User: A lysine stands just ahead of an alanine-rich helical stretch in my target, a stress-response A/B barrel domain-containing protein from Poaceae. How do replacements in a nanobody affect its prospects against this protein?

Target: MAPRSIALALRSSLQSHSECGMGEVKHLCLVKFKEGVVVEDVLKGMADLAAQMDMVKSFEWGQDVLNQEMLTQGFTHVFSLTFASADDLTAYVSHEKHAAFAATFMAALEKVVVIDFPVAIAKPPPQA

Starting nanobody: QVQLQESGGGLVQPGSSLRLSCAASGFTFSKYAMAWVRQAPGKGPEWVSSISSSSDFKWYATSVKGRFSISRDNPSKTLYLQMNSLRPEDSAVYYCARLEYTPEELLRAYRGQGTQVTVSS

Computed backbone of the complex, before any changes:
Amino acid sequence: MAPRSIALALRSSLQSHSECGMGEVKHLCLVKFKEGVVVEDVLKGMADLAAQMDMVKSFEWGQDVLNQEMLTQGFTHVFSLTFASADDLTAYVSHEKHAAFAATFMAALEKVVVIDFPVAIAKPPPQA
Amino acid sequence: QVQLQESGGGLVQPGSSLRLSCAASGFTFSKYAMAWVRQAPGKGPEWVSSISSSSDFKWYATSVKGRFSISRDNPSKTLYLQMNSLRPEDSAVYYCARLEYTPEELLRAYRGQGTQVTVSS
């Protein structure tokens, strides 16, 4: 089955959270790559995309270090993008540069979970 | 009506170059991201390269990076793929694709009839 539902899931999440407030929104993708994928190339492609998209406030990613499959459910990598608002996230997912990358990104994945949420801070970061 | 017509394929020896073209009509070409997709016999489609509408973002599959170059000419509504240092594993039918970027259908694409590329000694 084509992974066409990721775009729908993103849109539905954005609409359900658009009234949550004035704060930042995070866009999290948990993924497992297909066998044989050169993960570094996908990571560089995402970083290149994020660097060209002004509405992306930050982009970060990581690989799971615990390797405990029952806890990870088989996912191995996480991508996190931060946006100033839900409108900015919507502009990102609708952008043609995102479309140019997203087809190739989705084709590299065995599975993916996407969660979008307004940021709630219980322990603020230290002041500089 | 969206129409995409690929051309420029052929039978060549390993190490050769080919330039594929895709003539587009029936839509505002300059507003869409475009891609090349290839399909070898008995295999699923492989996304080869994509390009944004203004050419300021390009992507390449690892298998072709450094050898292939995607480009477009928006006034002439034409998409190109320059293929250098061709290998037998590049043999496939190559399709030009218009990428759909609604959130619901990121992987949907309109494509043409394809052009055959065969690399053999």

Advisor: Every structure here is computed, and effects on binding come from scoring those modelled interfaces, with nothing measured. Numbering runs sequentially along each chain, with no antibody scheme. Each mutant is compared with the working design, meaning the best so far.

User: What does D56E do in the nanobody's CDR2?

Advisor: The starting nanobody has no reliable placement on the target, so D56 has no assignable partners. The mutant is predicted to bind worse. It keeps the charge on a longer side chain and remains unplaced, so contacts cannot explain the drop.

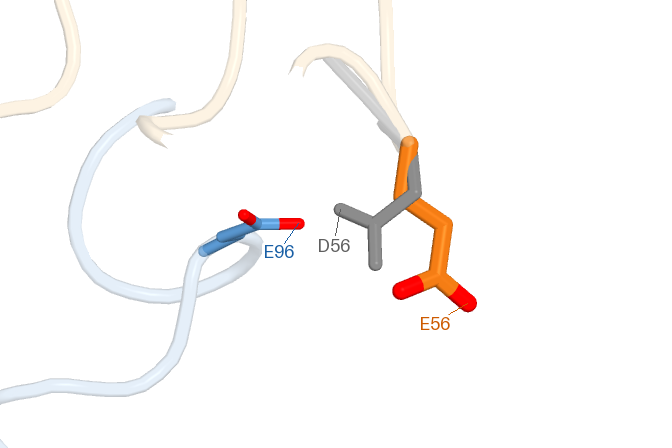
D56E near target E96, with the old binder laid onto the new pose, the old side chain gray, the new one orange and the target blue. These views use one predicted model apiece and draw its polar contacts as dashes; a bond that most other predictions lack is treated as absent in the text.

User: And I51F, in the same loop?

Advisor: What I51 touches is equally unknown. With phenylalanine, the nanobody is less likely to bind, by the model, and still finds no settled position.

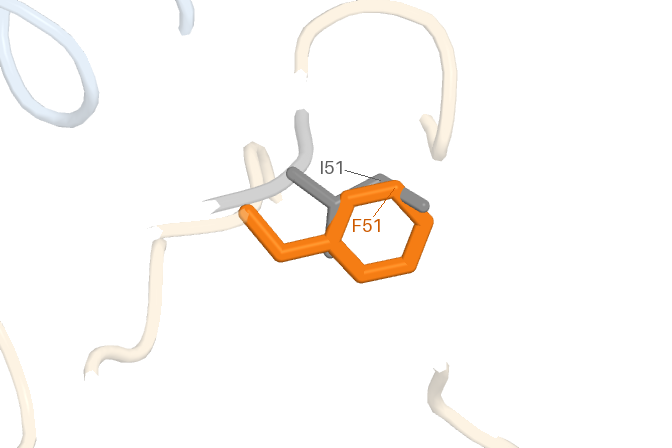
I51F, with no target residue near enough to draw.

User: What about adding a hydroxyl with F57Y?

Advisor: F57, also in CDR2, has no dependable contacts to compare. This replacement is expected to hurt, and the docking stays too uncertain to say why.

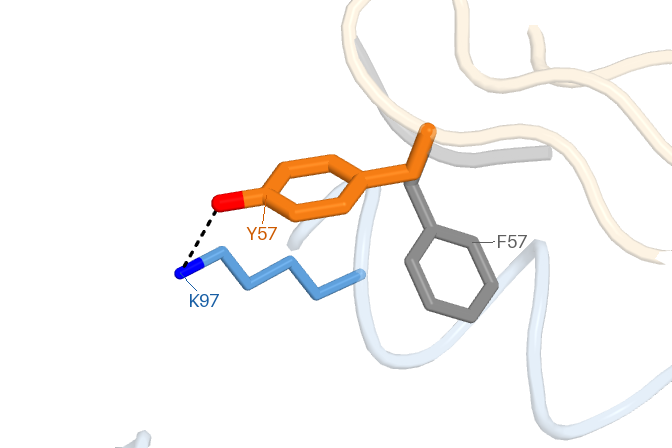
F57Y and target K97, with the old binder overlaid on the new pose.

User: How does S53P fare?

Advisor: No partner can be named for this CDR2 serine. The mutant is a poorer predicted binder, again without a trustworthy pose. Proline removes a hydroxyl and a backbone hydrogen-bond donor and restricts the loop, any of which might matter.

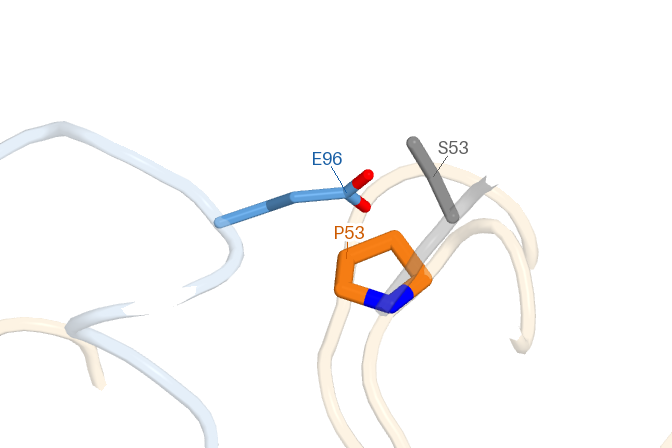
S53P beside target E96.

User: Does S50R change anything?

Advisor: S50 lies at the start of CDR2, its contacts undefined. Arginine is predicted to weaken binding. The long, positive side chain leaves the nanobody's placement unresolved.

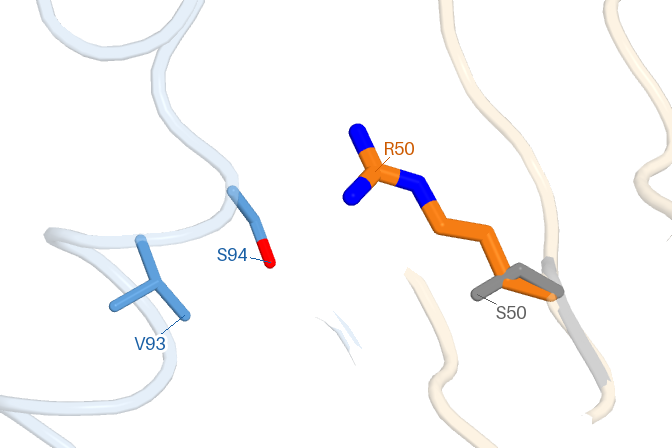
S50R with target V93 and S94, the old binder superimposed on the new pose.

User: And S50W?

Advisor: Starting from the same unplaced serine, this mutant is also predicted to bind worse. No credible pose emerges, though both results could mean that room is limited here. The starting sequence remains the working design.

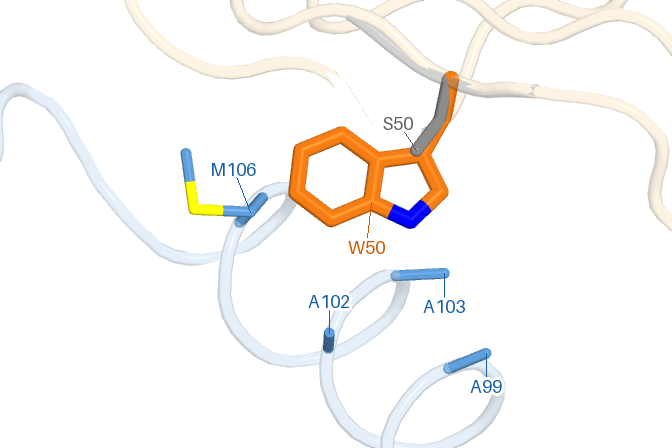
S50W with target A99, A102, A103 and M106, the old binder overlaid on the new pose.

User: What happens with E100K in CDR3?

Advisor: E100 has no established partner. Reversing its charge makes the nanobody more likely to bind, by the model, and this becomes the working design. A pose now emerges, with K100 just grazing target S94 and A99. Such light contact explains little, but removing a negative charge may ease the approach to a helix carrying target E96.

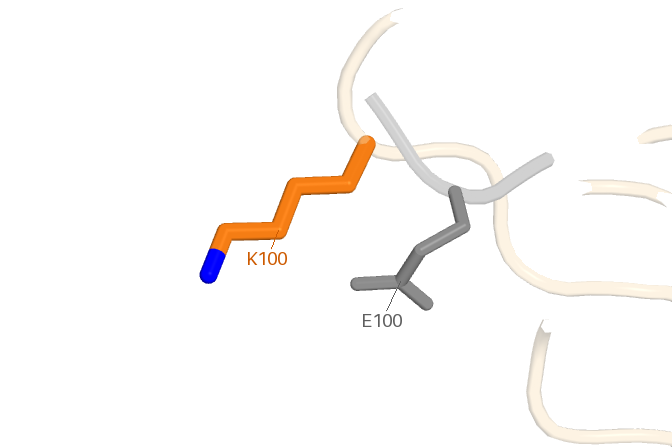
E100K, with no target residue within drawing range.

User: What about S52Y together with Y101P?

Advisor: Nanobody S52 in CDR2 brushes target E96, K97 and A100, while Y101 in CDR3 rests against target S94. The mutant is predicted to bind far worse, and the defined pose disappears. Tyrosine might crowd the helix, or proline might distort CDR3; the pair cannot separate these possibilities.

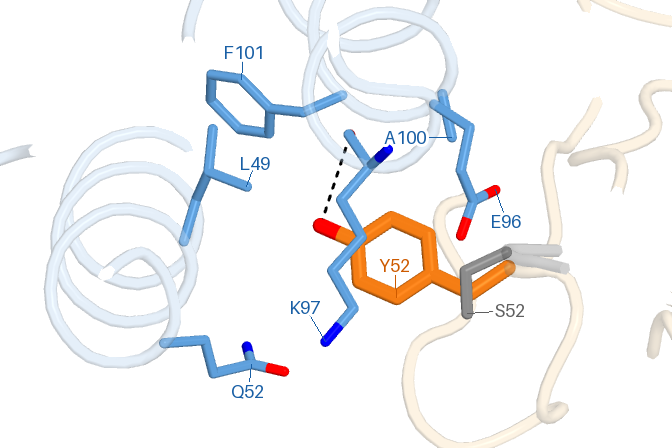
S52Y among target L49, Q52, E96, K97, A100 and F101.

User: How does F57L compare?

Advisor: The nanobody's F57 only skims target D48, Q52 and K97. Leucine gives a better predicted binder and is carried forward. L57 packs against those residues and target L49, while framework K65 gains contact with target D41. A smaller, branched side chain probably fits between the target's helices more easily than a rigid ring.

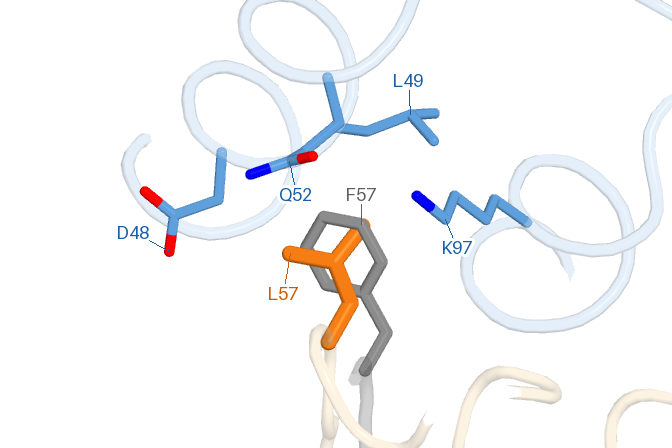
F57L with target D48, L49, Q52 and K97.

User: And removing the nanobody's hydroxyl with Y101F?

Advisor: In the working design, Y101 lightly touches target V93, S94, H95 and A99. Predicted binding is about the same, so tyrosine stays. The phenylalanine lies against target S94 and E96, and the result suggests that the hydroxyl adds little in this pose.

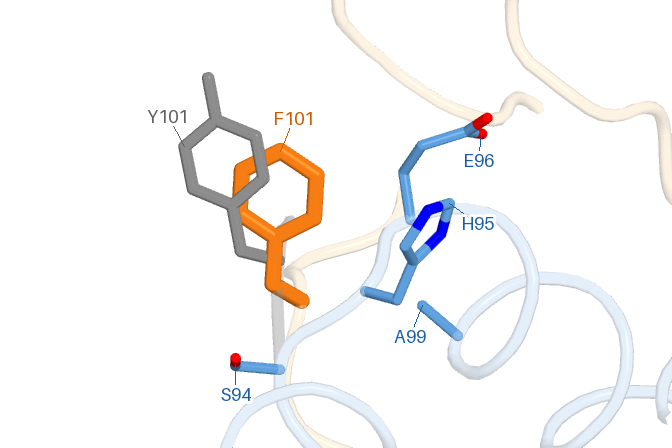
Nanobody Y101F with target S94, H95, E96 and A99.

User: What do K58I and L106G do together?

Advisor: K58 in CDR2 has no consistent target contact, and L106 in CDR3 only grazes target A103. This mutant is predicted to bind far more tightly, and both replacements enter the working design. Neither new residue holds a steady contact, but the pose shifts. Nanobody Y101 now packs against target V93, H98 and A99, while packing is lost between nanobody K65 and target D41, and between nanobody L99 and target A100. The benefit appears indirect: glycine may let CDR3 rearrange, and isoleucine may favor the local strand shape. Neither can be credited alone.

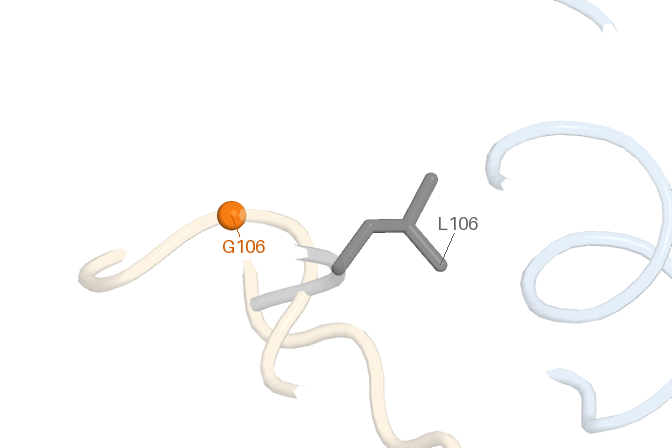
L106G, with the old binder laid onto the new pose and no target residue close enough to show.

User: What about S50M on this design?

Advisor: Nanobody S50 sits against target A100 and hydrogen-bonds to its backbone. Methionine makes a much poorer predicted binder. It reaches target A100, A103 and T104, but the hydrogen bond goes, as does the packing of nanobody L107 against target A102. The extra bulk plausibly props the surfaces apart.

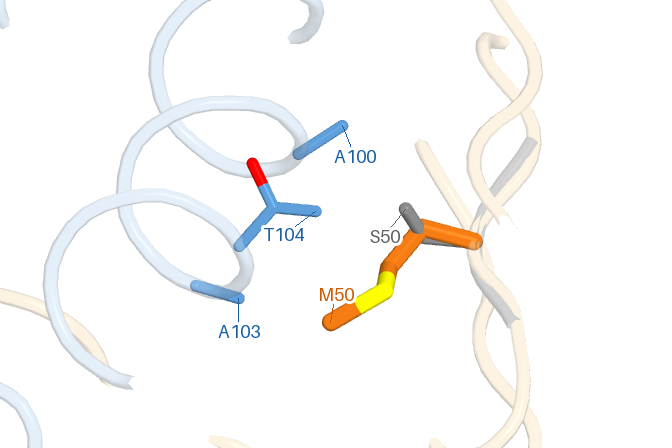
S50M with target A100, A103 and T104, the old binder superimposed on the new pose.

User: And Y101A in CDR3?

Advisor: The tyrosine lies across target V93, H98, A99 and A102. Trimming it is expected to hurt. Alanine manages only glancing contact with target V93 and S94. Since phenylalanine is tolerated in the earlier pose, the broad ring seems to be the useful part.

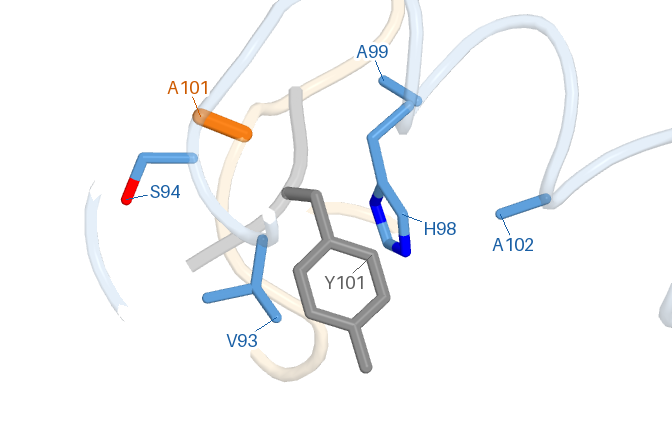
Nanobody Y101A with target V93, S94, H98, A99 and A102.

User: How about D56G with L57F?

Advisor: Nanobody D56 forms a salt bridge with target K97, the lysine you mention, and L57 nestles against target L49, Q52 and K97. By the model, this mutant is far less likely to bind. G56 has no stable partner, and F57 meets target G45 and F101 in a shifted pose. Nanobody W59 gains target D41 and V42, and Y60 makes a backbone-to-backbone hydrogen bond with target V38. However, nanobody A33 loses target E96 and A100, and W47 loses target A103. The missing charge, the larger ring or both may displace the nanobody.

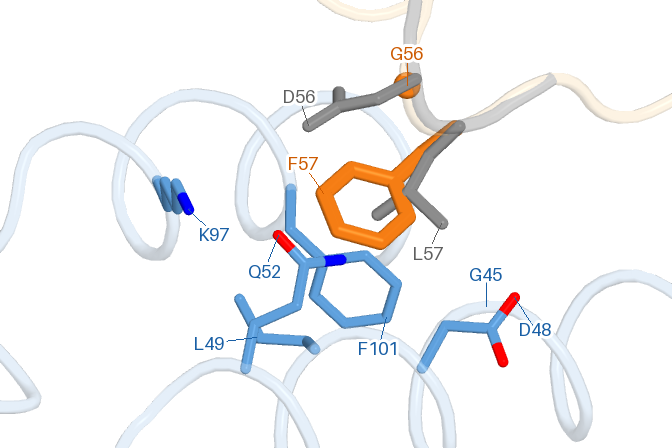
L57F and D56G with target G45, D48, L49, Q52, K97 and F101, the old binder overlaid on the new pose.

User: What does S50N do?

Advisor: The serine offers packing and a backbone hydrogen bond at target A100. With asparagine, the nanobody is predicted to bind more weakly. N50 keeps both interactions and adds a hydrogen bond to target T104, so the contacts do not explain the decline. Fitting and burying a larger polar group may cost more than the bond returns.

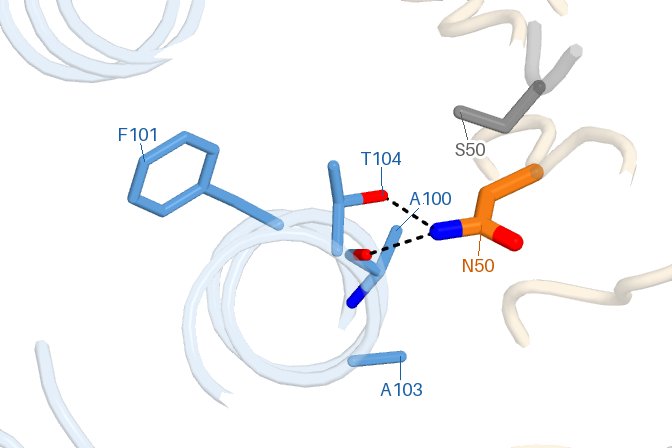
S50N with target A100, F101, A103 and T104.

User: And L57H?

Advisor: Leucine contacts target L49, Q52 and K97. Histidine is expected to hurt binding. It hydrogen-bonds to target Q52 and packs against Q52 and K97, but leaves L49. The pose moves, with nanobody S52 losing target K97 and nanobody Y101 losing target A99 and A102. A polar ring apparently suits this partly hydrophobic spot less well than leucine.

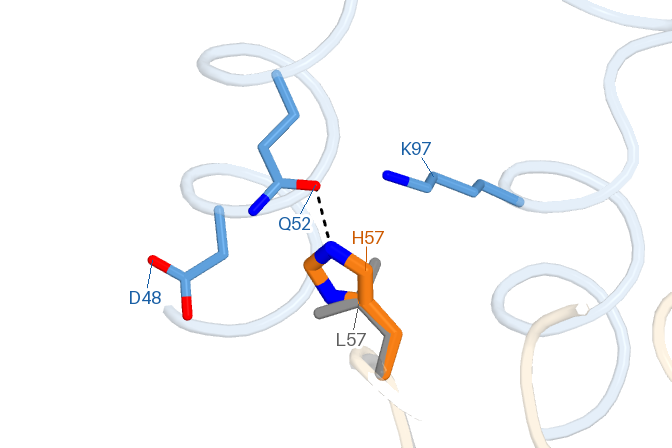
L57H with target D48, Q52 and K97, the old binder laid onto the new pose.

User: What about S50V with S52H?

Advisor: Nanobody S50 hydrogen-bonds to the backbone of target A100, and S52 leans on target K97. The mutant is predicted to bind much worse and can no longer be placed reliably. Valine lacks the hydroxyl, and both replacements add bulk close to the helix, so either could be responsible.

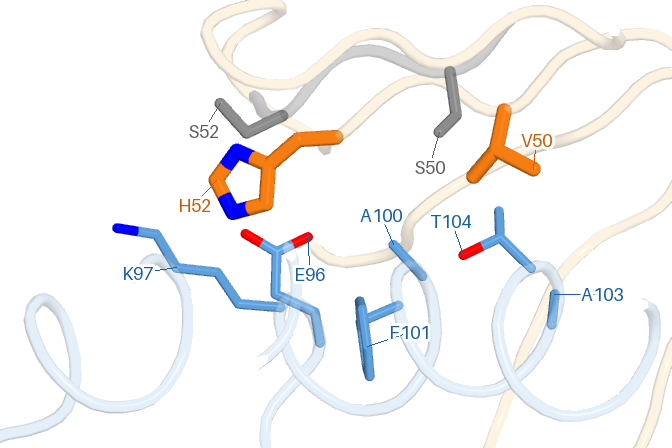
S52H and S50V with target E96, K97, A100, F101, A103 and T104.

User: Which design ranks highest overall?

Advisor: The one carrying F57L, K58I, E100K and L106G. It is a far better predicted binder than the start, although confidence in its interface is only moderate.

Its sequence: QVQLQESGGGLVQPGSSLRLSCAASGFTFSKYAMAWVRQAPGKGPEWVSSISSSSDLIWYATSVKGRFSISRDNPSKTLYLQMNSLRPEDSAVYYCARLKYTPEEGLRAYRGQGTQVTVSS

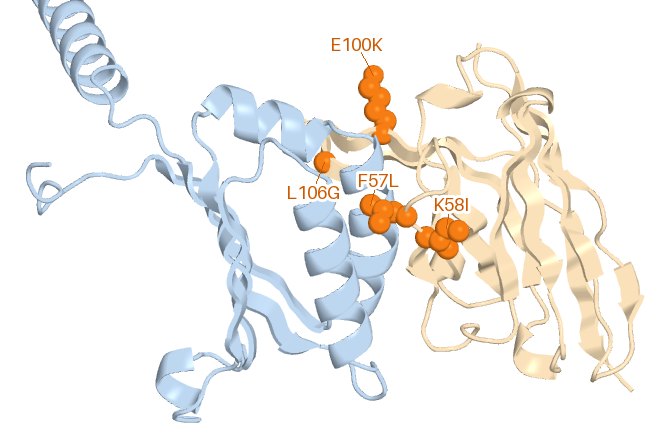
The whole final complex, with the target pale blue, the binder pale orange and side chains that differ from the start as orange spheres.

User: So what does this target want from a binder?

Advisor: The predictions favor a close fit around the target's alanine-rich helix, with polar partners for its charges. Nanobody D56 pairs with target K97, nanobody S53 hydrogen-bonds to target E96, and framework K65 forms a salt bridge with target D41. Small nanobody residues line the helix: A33 in CDR1 against target E96 and A100, S50 at the backbone of target A100, and S52 against target K97.

Larger hydrophobic side chains surround them. Nanobody L57 reaches target L49, Q52 and K97, and an aromatic ring at nanobody position 101 covers target V93, H98, A99 and A102. Nanobody W59 lies on target A100, F101 and T104, and W47 on target A103 and A107, while L99, P103 and L107 in CDR3 add packing, though no mutant tests these tryptophans or those CDR3 residues. Away from the main contacts, the model prefers lysine to glutamate at nanobody position 100, and I58 with G106 as a pair.

The predictions argue against enlarging nanobody S50, putting a ring at 57 or stripping the ring from 101. Bulk at 52 and loss of the acid at 56 also look unfavorable, although that evidence comes only from paired replacements.